The starting design is a 64-residue minibinder that the modelling cannot seat on its target with any certainty. The target is a luciferase domain-containing protein from Aspergillus, possibly just one domain of it. All structures and binding outcomes here are computed, and none has been tested by experiment.

Target sequence: MWYIQTLVTSFYALADRNPDIIKCAKSELELHADAIFLATESLINRNEKTRQLKGECVHIHRLKDYSLHMVLSPVDFFDAGWGQRHGFSGVKIPRPLTGGRQIDLPSEYLLIYAPRTKEEVTLVMGLISASLRYLTGAEVQ

Starting design: MYRLYANIYITPDGSDEEEYLGESLGYAPVDSKEEALSIFERHIRREIGIPDEDVRLDLSAEEI

Backbone model:
């Protein structure tokens, strides 16, 4: 399970390296998930998507299967190729995966599969960086 | 790599009628169609959170 430990370590290390842009906290969107939030109200208020998400850009299902949710541009999702998007018709459905919260989500909100190798960890960390660039225009180190 | 697509149908508890829930689109950079479909299906079912017997998936995969 070295790659899962690498994923989790890299996830927190990203926030530690970029404290002016992001911080880690418990997810507001997914019960028992760890999340990366934008660090300031100024960053959150830059666009409608980050306002909708109340600054929560990415979370990881650490107590489940280590899959993630994040927002990606359509180009980045196609180029990355490691996840899925759902389009529901608006029929009455249960909402069990939101931890019981009803939150309007951007259409670019994706499930990203858990990495299975160290190379796939690199892919996922690249996706997190792409998400932050898409949402804020900022580059993370 | 596989491009994945699903149409999703549910049967609400206590109903005789199936309802269309929606669709899913996915991408998986794996060498096996079976692996790609398995990953895709598992995550759809997790996202819906409805007992498997009440969900019908019409799945397809295309190598790209």
């Amino acid at each position: 399970m070295w790659y899962i430990q690498t994923l989790v370590t890299s996830f927190y290390a990203l926030a530690d390296r970029n404290p002016d842009i992001i911080k880690c906290a418990k997810s507001e969107l997914e019960l028992h998930a760890d999340a990366i939030f934008l660090a300031t109200e100024s960053l959150i208020n830059r666009n409608e998507k980050t306002r909708q998400l109340k600054g929560e850009c990415v979370h990881i299902h650490r107590l489940k299967d280590y899959s993630l949710h994040m927002v990606l541009s359509p180009v980045d999702f196609f180029d990355a190729g490691w996840g899925q998007r759902h389009g529901f018709s608006g029929v009455k459905i249960p909402r069990p995966l939101t931890g019981g919260r009803q939150i309007d989500l951007p259409s670019e909100y994706l499930l990203i599969y858990a990495p299975r190798t160290k190379e796939e960890v690199t892919l996922v960390m690249g996706l997190i960086s792409a998400s932050l660039r898409y949402l804020t225009g900022a580059e993370v180190q | 790599m596989y491009r994945l697509y699903a149409n999703i149908y549910i049967t609400p508890d206590g109903s005789d009628e199936e309802e269309y829930l929606g669709e899913s689109l996915g991408y998986a950079p794996v060498d096996s169609k079976e692996e790609a479909l398995s990953i895709f299906e598992r995550h759809i079912r997790r996202e819906i959170g409805i007992p498997d017997e009440d969900v019908r998936l019409d799945l397809s995969a295309e190598e790209i």

Each step changes the binder and compares the variant with the baseline, the best design so far. Step 1 combines Met1Ile, in the first strand, with Ile50Val, in a loop; neither old residue has a defined contact. On this prediction, the pair would make binding weaker. The variant also lacks a reliable placement, so contacts offer no explanation, and the baseline stays.

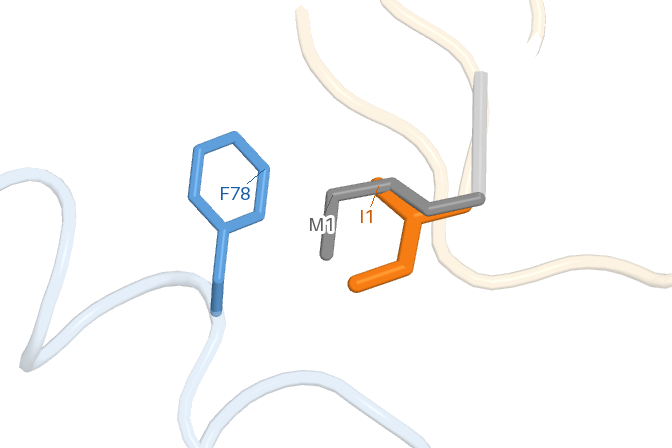
Met1Ile near target Phe78, with the old binder laid onto the new pose; in close-ups the old side chain is gray, the new one orange and target residues blue. These views use one predicted model apiece and draw its polar contacts as dashes; the description keeps to bonds found in a majority of the models.

Step 2 makes Glu23Asn in the second strand and Arg46Lys in the helix, again from positions without defined contacts. Predicted binding is about unchanged. Asn23 forms a backbone hydrogen bond with target Gly87 and Lys46 a salt bridge with target Asp65, but these bring no clear advantage and neither change is kept.

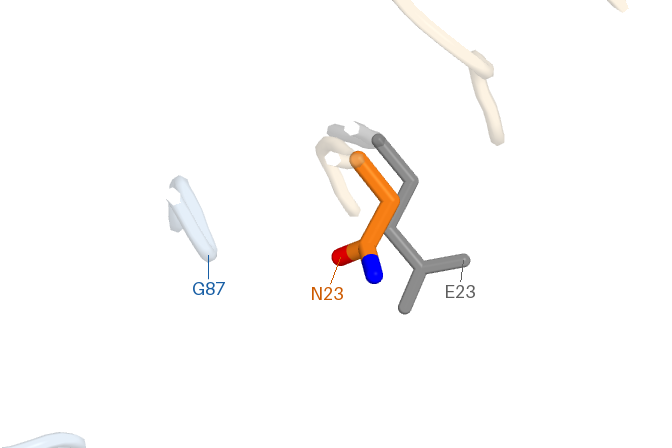
Glu23Asn beside target Gly87.

Step 3 pairs Ile10Lys in the first strand with Val30Thr in a loop, where no partners are established either. The variant's predicted affinity probably stays level with the baseline. Its placement remains uncertain, and the starting design stands.

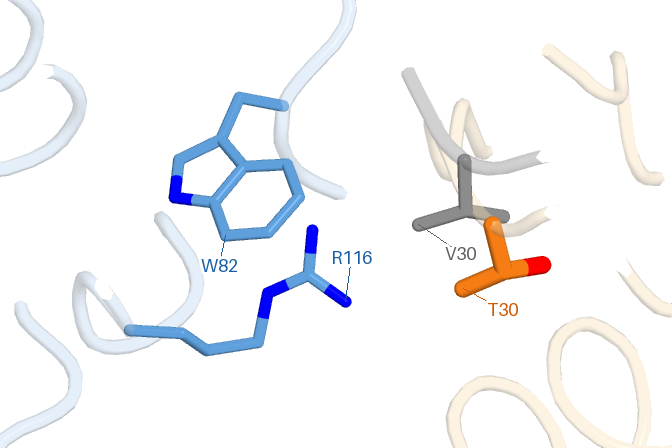
Val30Thr with target Trp82 and Arg116.

Step 4 introduces Tyr27Met in the second strand and His43Asn in the helix, both still without known partners. On this prediction, binding would be far stronger. Met27 lies against target Phe77, Phe78 and Gly81 and pairs its backbone with Gly83, while Asn43 rests on target Leu111 and Tyr113. Flexible methionine may suit the aromatic patch, and the smaller asparagine may let the helix settle closer, though their effects are not separated. This variant becomes the baseline.

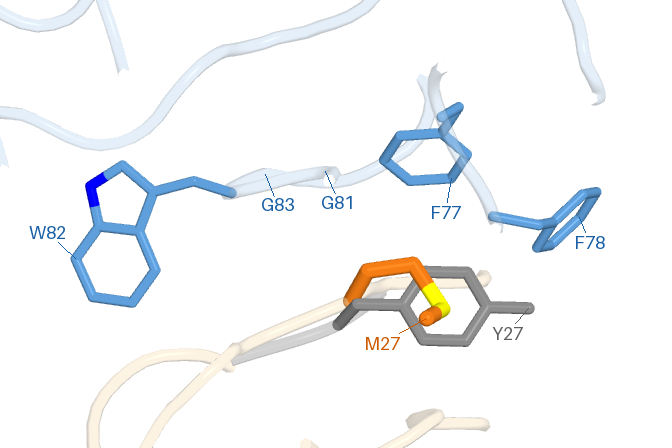
Tyr27Met among target Phe77, Phe78, Gly81, Trp82 and Gly83.

Step 5 combines Met27Tyr with Glu47Asp. Met27 covers the target's phenylalanine pair, and Glu47, in the helix, leans on target His86. Predicted binding is weakened. Tyr27 keeps the methionine's contacts and adds a backbone bond to target Trp82, and Asp47 hydrogen-bonds to target His69 and His86. Binder Glu23 gains target Gly87, but binder Leu25 loses target Phe78. Added hydrogen bonds evidently need not improve a design, and both changes are dropped.

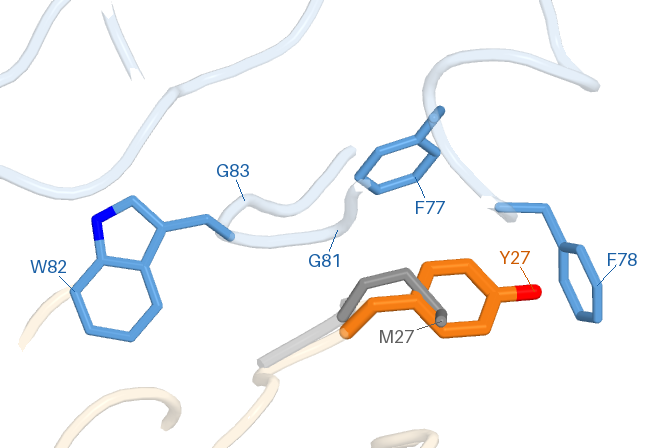
Met27Tyr beside target Phe77, Phe78 and Trp82.

Step 6 tries Met27Tyr, at the same patch, with Arg46Phe, replacing an arginine that forms a salt bridge with target Asp65. Predicted affinity probably sinks below the baseline. Tyr27 sits as in step 5, Leu25 again leaves target Phe78, and Phe46 trades the salt bridge for contact with target His61 and Lys64. The ring may be ill suited to these polar neighbours, but either change could be responsible.

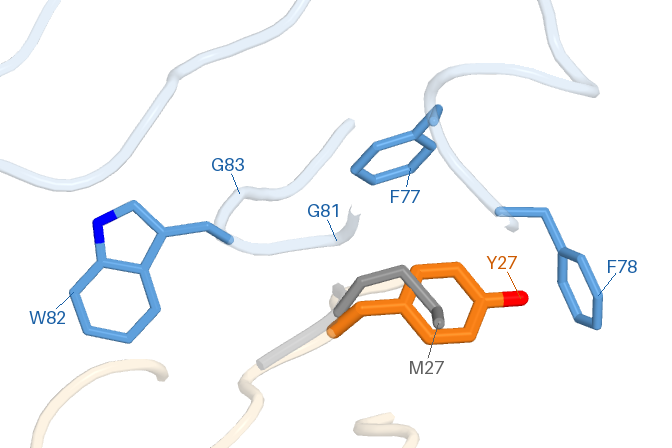
Met27Tyr with target Phe77, Phe78 and Gly83.

Step 7 joins Leu25Trp to Glu47Asp. Leu25, in the second strand, touches target Phe78 and Arg85 and pairs with the Arg85 backbone; Glu47 touches target His86. On this prediction, binding would be far weaker. Trp25 keeps the backbone bond but lies along target Arg85, His86 and Gly87, away from Phe78, and Asp47 hydrogen-bonds to His86. Binder Glu23, Ser24 and Arg46 gain contacts, yet the baseline holds. The indole may be too large for the leucine's place.

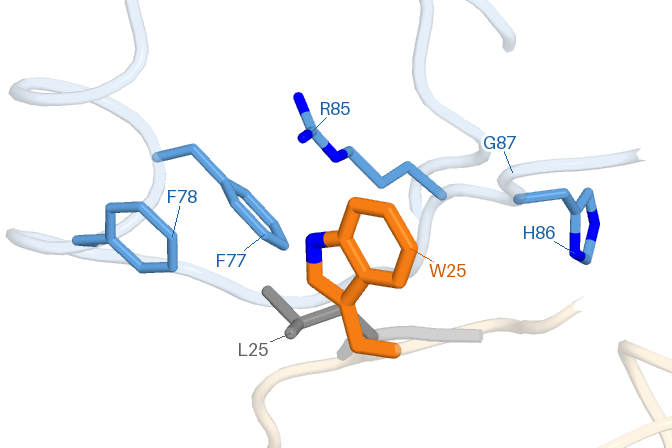
Leu25Trp with target Phe78, Arg85, His86 and Gly87.

Step 8 combines Met27Tyr, at the phenylalanine pair, with Ile48Leu, a helix position resting on target Phe88. Predicted binding falls relative to the baseline. Leu48 retains Phe88 and Tyr27 retains the methionine's partners, while Leu25 once more loses target Phe78. That recurring loss suggests the tyrosine shifts its neighbour, although it need not explain the outcome.

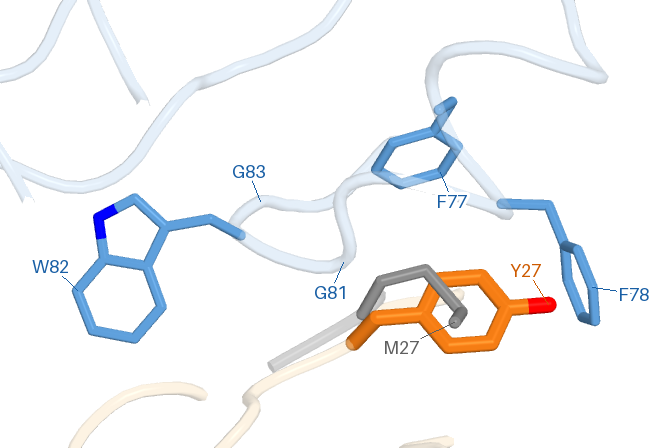
Met27Tyr against target Phe77, Phe78 and Gly81.

Step 9 makes two helix changes, Ile44Val and Arg46Asn. Ile44 only grazes target Gln84, while Arg46 bridges to target Asp65. Predicted affinity probably stays about level. Val44 brushes target Gln84 and His86, Asn46 scarcely reaches Asp65, and binder Ile48 loses target Phe88. The salt bridge therefore seems dispensable here, though the variant is not adopted.

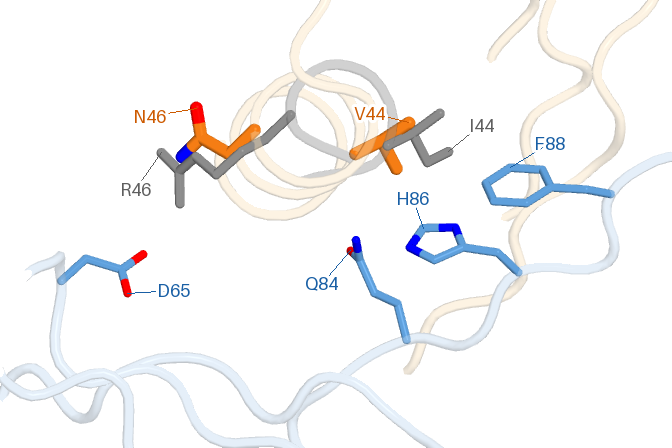
Ile44Val and Arg46Asn with target Asp65, Gln84, His86 and Phe88.

Step 10 pairs Ile39Thr with Glu47Phe. Ile39, in the helix, sits against target Trp82 and Tyr113, and Glu47 against target His86. On this prediction, binding would be far weaker. The variant has no dependable placement. Threonine offers the aromatic rings less nonpolar surface, and phenylalanine puts an uncharged ring beside the histidine; either could unsettle the helix.

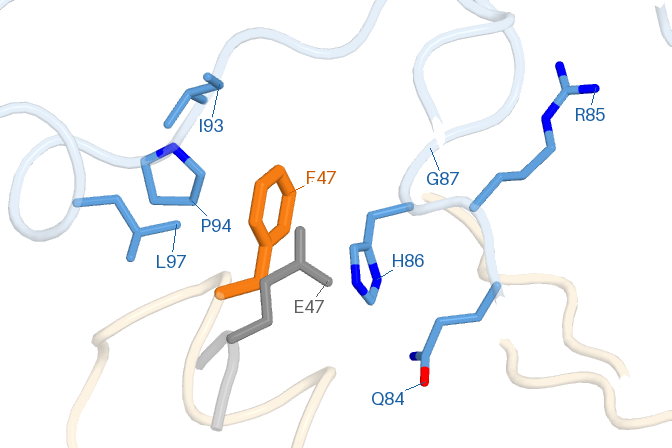
Glu47Phe near target Arg85, His86 and Gly87.

Step 11 makes Phe40Tyr and Glu47Met, at helix positions touching target Gln84 and His86 respectively. The prediction is for weakened binding. Both new residues keep the same partners, so the contacts do not explain the decline, although losing the carboxylate beside the histidine may contribute.

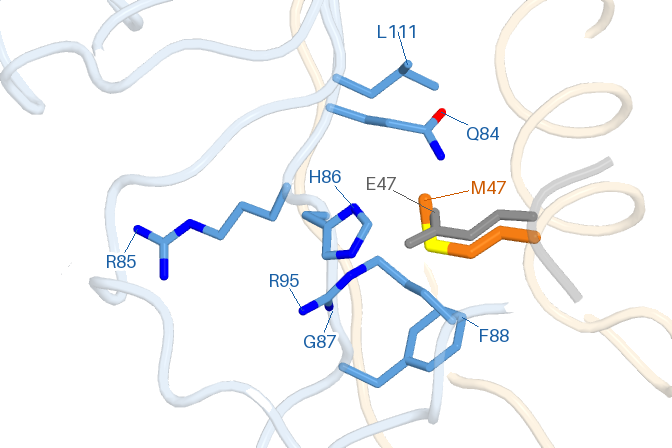
Glu47Met near target Gln84, His86 and Phe88.

Step 12 replaces two helix glutamates through Glu35His and Glu47Gln. Glu35 forms a salt bridge with target Arg116, and Glu47 contacts target His86. Predicted affinity probably sinks far below the baseline. The binder can no longer be placed reliably. Glutamine nearly preserves glutamate's shape, which points to charge at one or both positions as the likely loss.

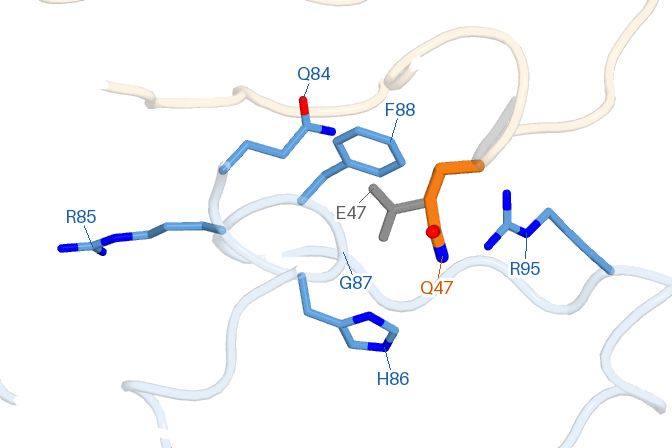
Glu47Gln near target His86 and Phe88, with the variant laid onto the earlier design's pose.

Step 13 combines Ala28Phe with Ile48Leu. Ala28, in the second strand, touches target Trp82, and Ile48 touches target Phe88. On this prediction, binding would be far weaker, and the placement becomes uncertain. Since Leu48 still reached Phe88 in step 8, crowding by Phe28 is the likelier cause.

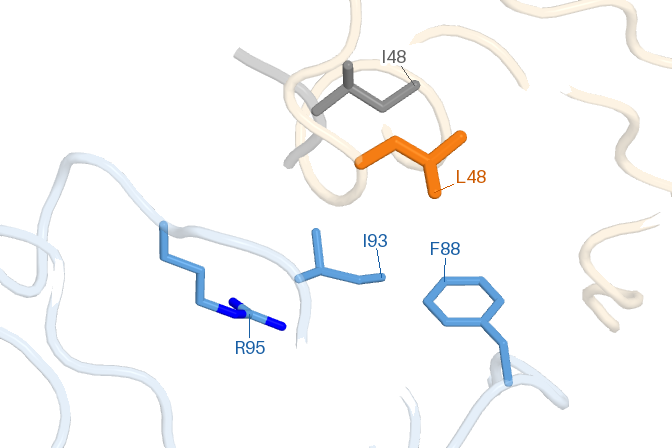
Ile48Leu with target Phe88, Ile93 and Arg95.

Step 14 makes Leu21Gln and Glu35Lys. Leu21, in the second strand, rests on target Phe88, and Glu35 pairs with target Arg116. Predicted binding is greatly weakened. Gln21 only skims target Phe88, Ser89 and Val91, and Lys35 finds no lasting partner. A polar amide probably covers the ring poorly, and lysine would be repelled by the arginine.

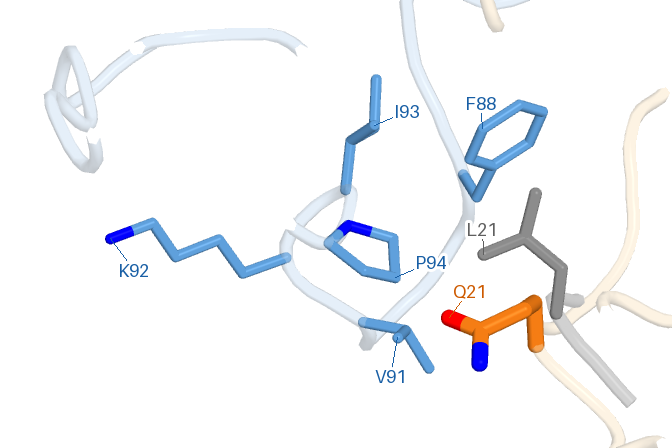
Leu21Gln with target Phe88, Val91 and Ile93.

Step 15 pairs Arg3Phe with Phe40Ile. Arg3, in the first strand, just reaches target Phe78, while Phe40 lies on target Gln84. Predicted affinity probably falls far below the baseline. No trustworthy arrangement emerges. Branched isoleucine may not replace the flat ring against Gln84, but the effect of Phe3 is unknown.

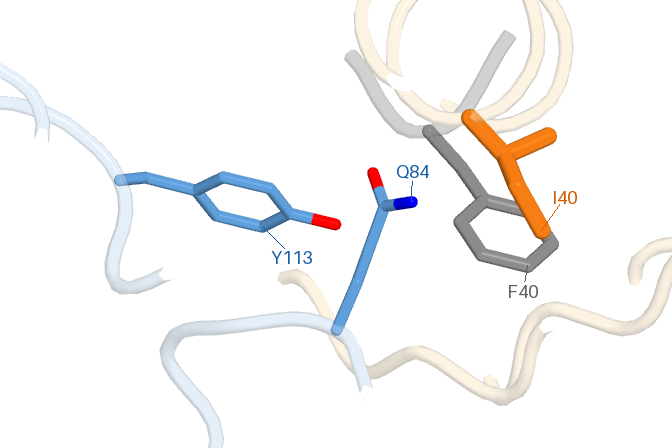
Phe40Ile with target Gln84 and Tyr113.

Step 16 combines Met27Tyr with Pro29Thr. Met27 covers target Phe77, Phe78 and Gly81, and Pro29, in the loop after the second strand, touches target Trp82. On this prediction, binding would be far stronger. Tyr27 keeps the patch and bonds to the backbone of target Trp82 and Gly83, while Thr29 hydrogen-bonds to the backbone of target Gly81 through both main chain and side chain. Binder Met1 and Ile64 gain target Phe78 as Leu25 leaves it, and Leu21 gains a backbone bond to target Ser89.

Unlike proline, threonine has a backbone NH and a hydroxyl to donate, which plausibly extends the strand pairing. Tyr27 accompanied three earlier declines, so Thr29 or the combination is the likely source of the gain. This variant becomes the baseline.

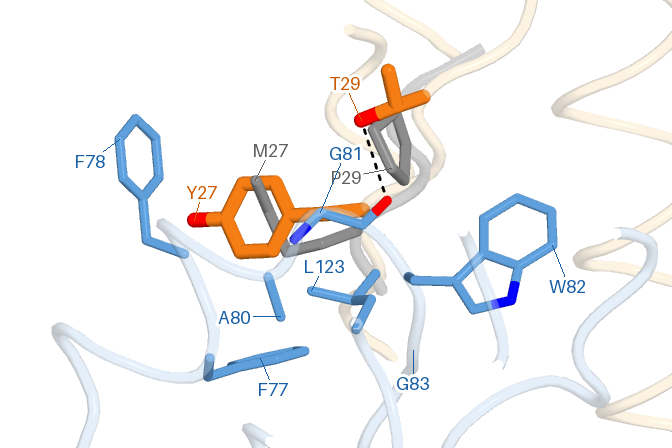
Met27Tyr and Pro29Thr with target Phe77, Phe78, Gly81, Trp82 and Gly83.

Step 17 makes Gly26Leu and Glu35Gln. Gly26, in the second strand, lies lightly against target Phe77, Gly83 and Gln84, and Glu35 bridges to target Arg116. Predicted binding is greatly weakened. The placement is lost, perhaps because leucine crowds the paired strands, because glutamine lacks the charge, or both.

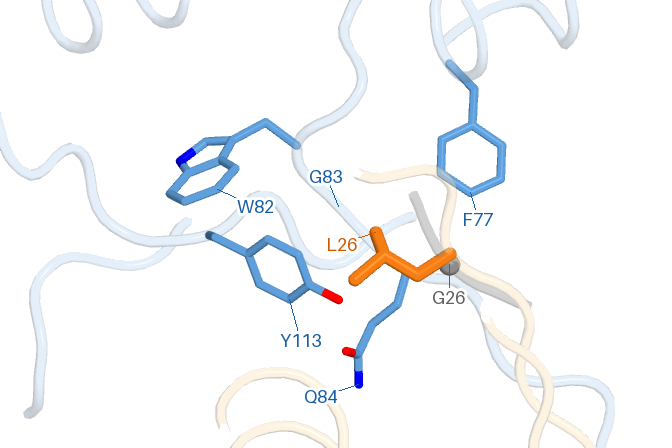
Gly26Leu near target Phe77, Gly83 and Gln84, with the variant laid onto the earlier design's pose.

Step 18 joins Glu35Gln to Glu47Leu. Glu35 pairs with target Arg116, and Glu47 now hydrogen-bonds to target His69 besides touching His86. Predicted affinity probably sinks far below the baseline. Gln35 has no stable partner, and Leu47 touches target His86 and Phe88 but forfeits the His69 bond. Nonpolar contact apparently cannot make up for the lost carboxylates.

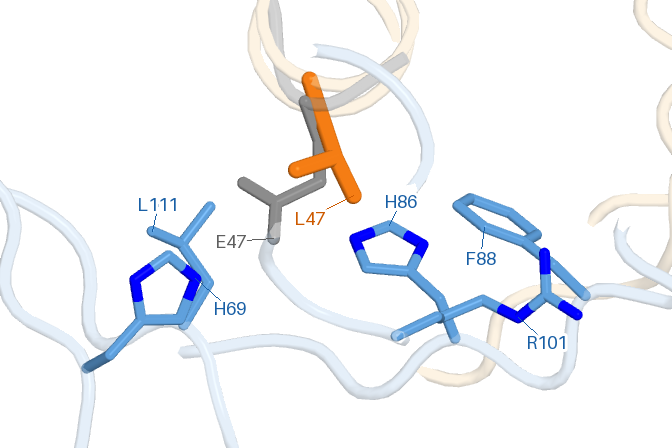
Glu47Leu with target His69, His86 and Phe88.

Step 19 combines Tyr27His with Glu47Leu. Tyr27 covers the target's phenylalanine pair, and Glu47 engages target His69 and His86. On this prediction, binding would be far weaker, with no reliable placement. Leu47 still allowed one in step 18, so the smaller, more polar His27 may fit the patch poorly.

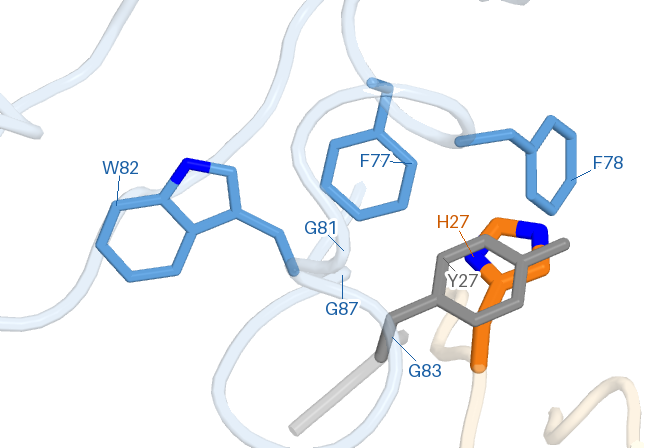
Tyr27His with target Phe77, Phe78, Gly81 and Trp82.

The best design is the step 16 variant, which has a confidently modelled interface and is predicted to bind far better than the start. It differs from the start only by Pro29Thr and His43Asn, since position 27 has returned to tyrosine.

Final design: MYRLYANIYITPDGSDEEEYLGESLGYATVDSKEEALSIFERNIRREIGIPDEDVRLDLSAEEI

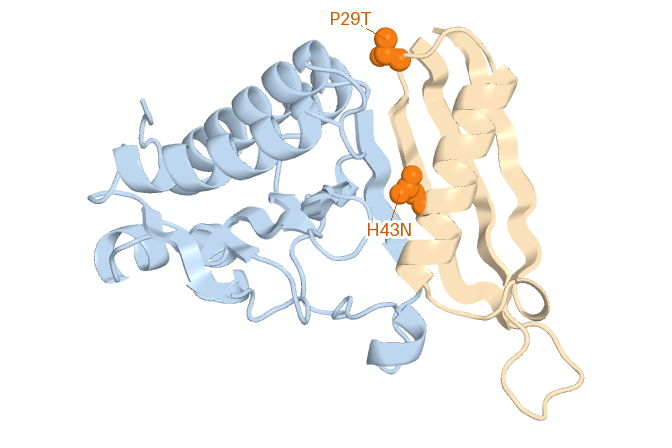
The final complex, with the target pale blue, the binder pale orange and side chains that differ from the start as orange spheres.

The predictions favor a binder whose second strand and following loop, residues 21 to 29, pair backbone to backbone with the target from Ser89 to Gly81. Along that stretch they favor leucine at 21 against target Phe88 and Ile93, leucine at 25 and tyrosine or methionine at 27 by target Phe77 and Phe78, small residues at 26 and 28, and threonine at 29 for target Gly81.

In the helix, they favor isoleucine at 39 against target Trp82 and Tyr113, phenylalanine at 40 on target Gln84, and compact asparagine at 43 by target Leu111 and Tyr113. Glutamate is favored at 35, for target Arg116, and at 47, for target His69 and His86; every variant replacing either fared worse. Positions 44 and 46 appear more tolerant. The predictions argue against removing those glutamates, adding bulk at 25, 26 or 28, and placing more polar residues at 21, 27 or 39. Because every step paired two changes, each single-position preference remains an inference.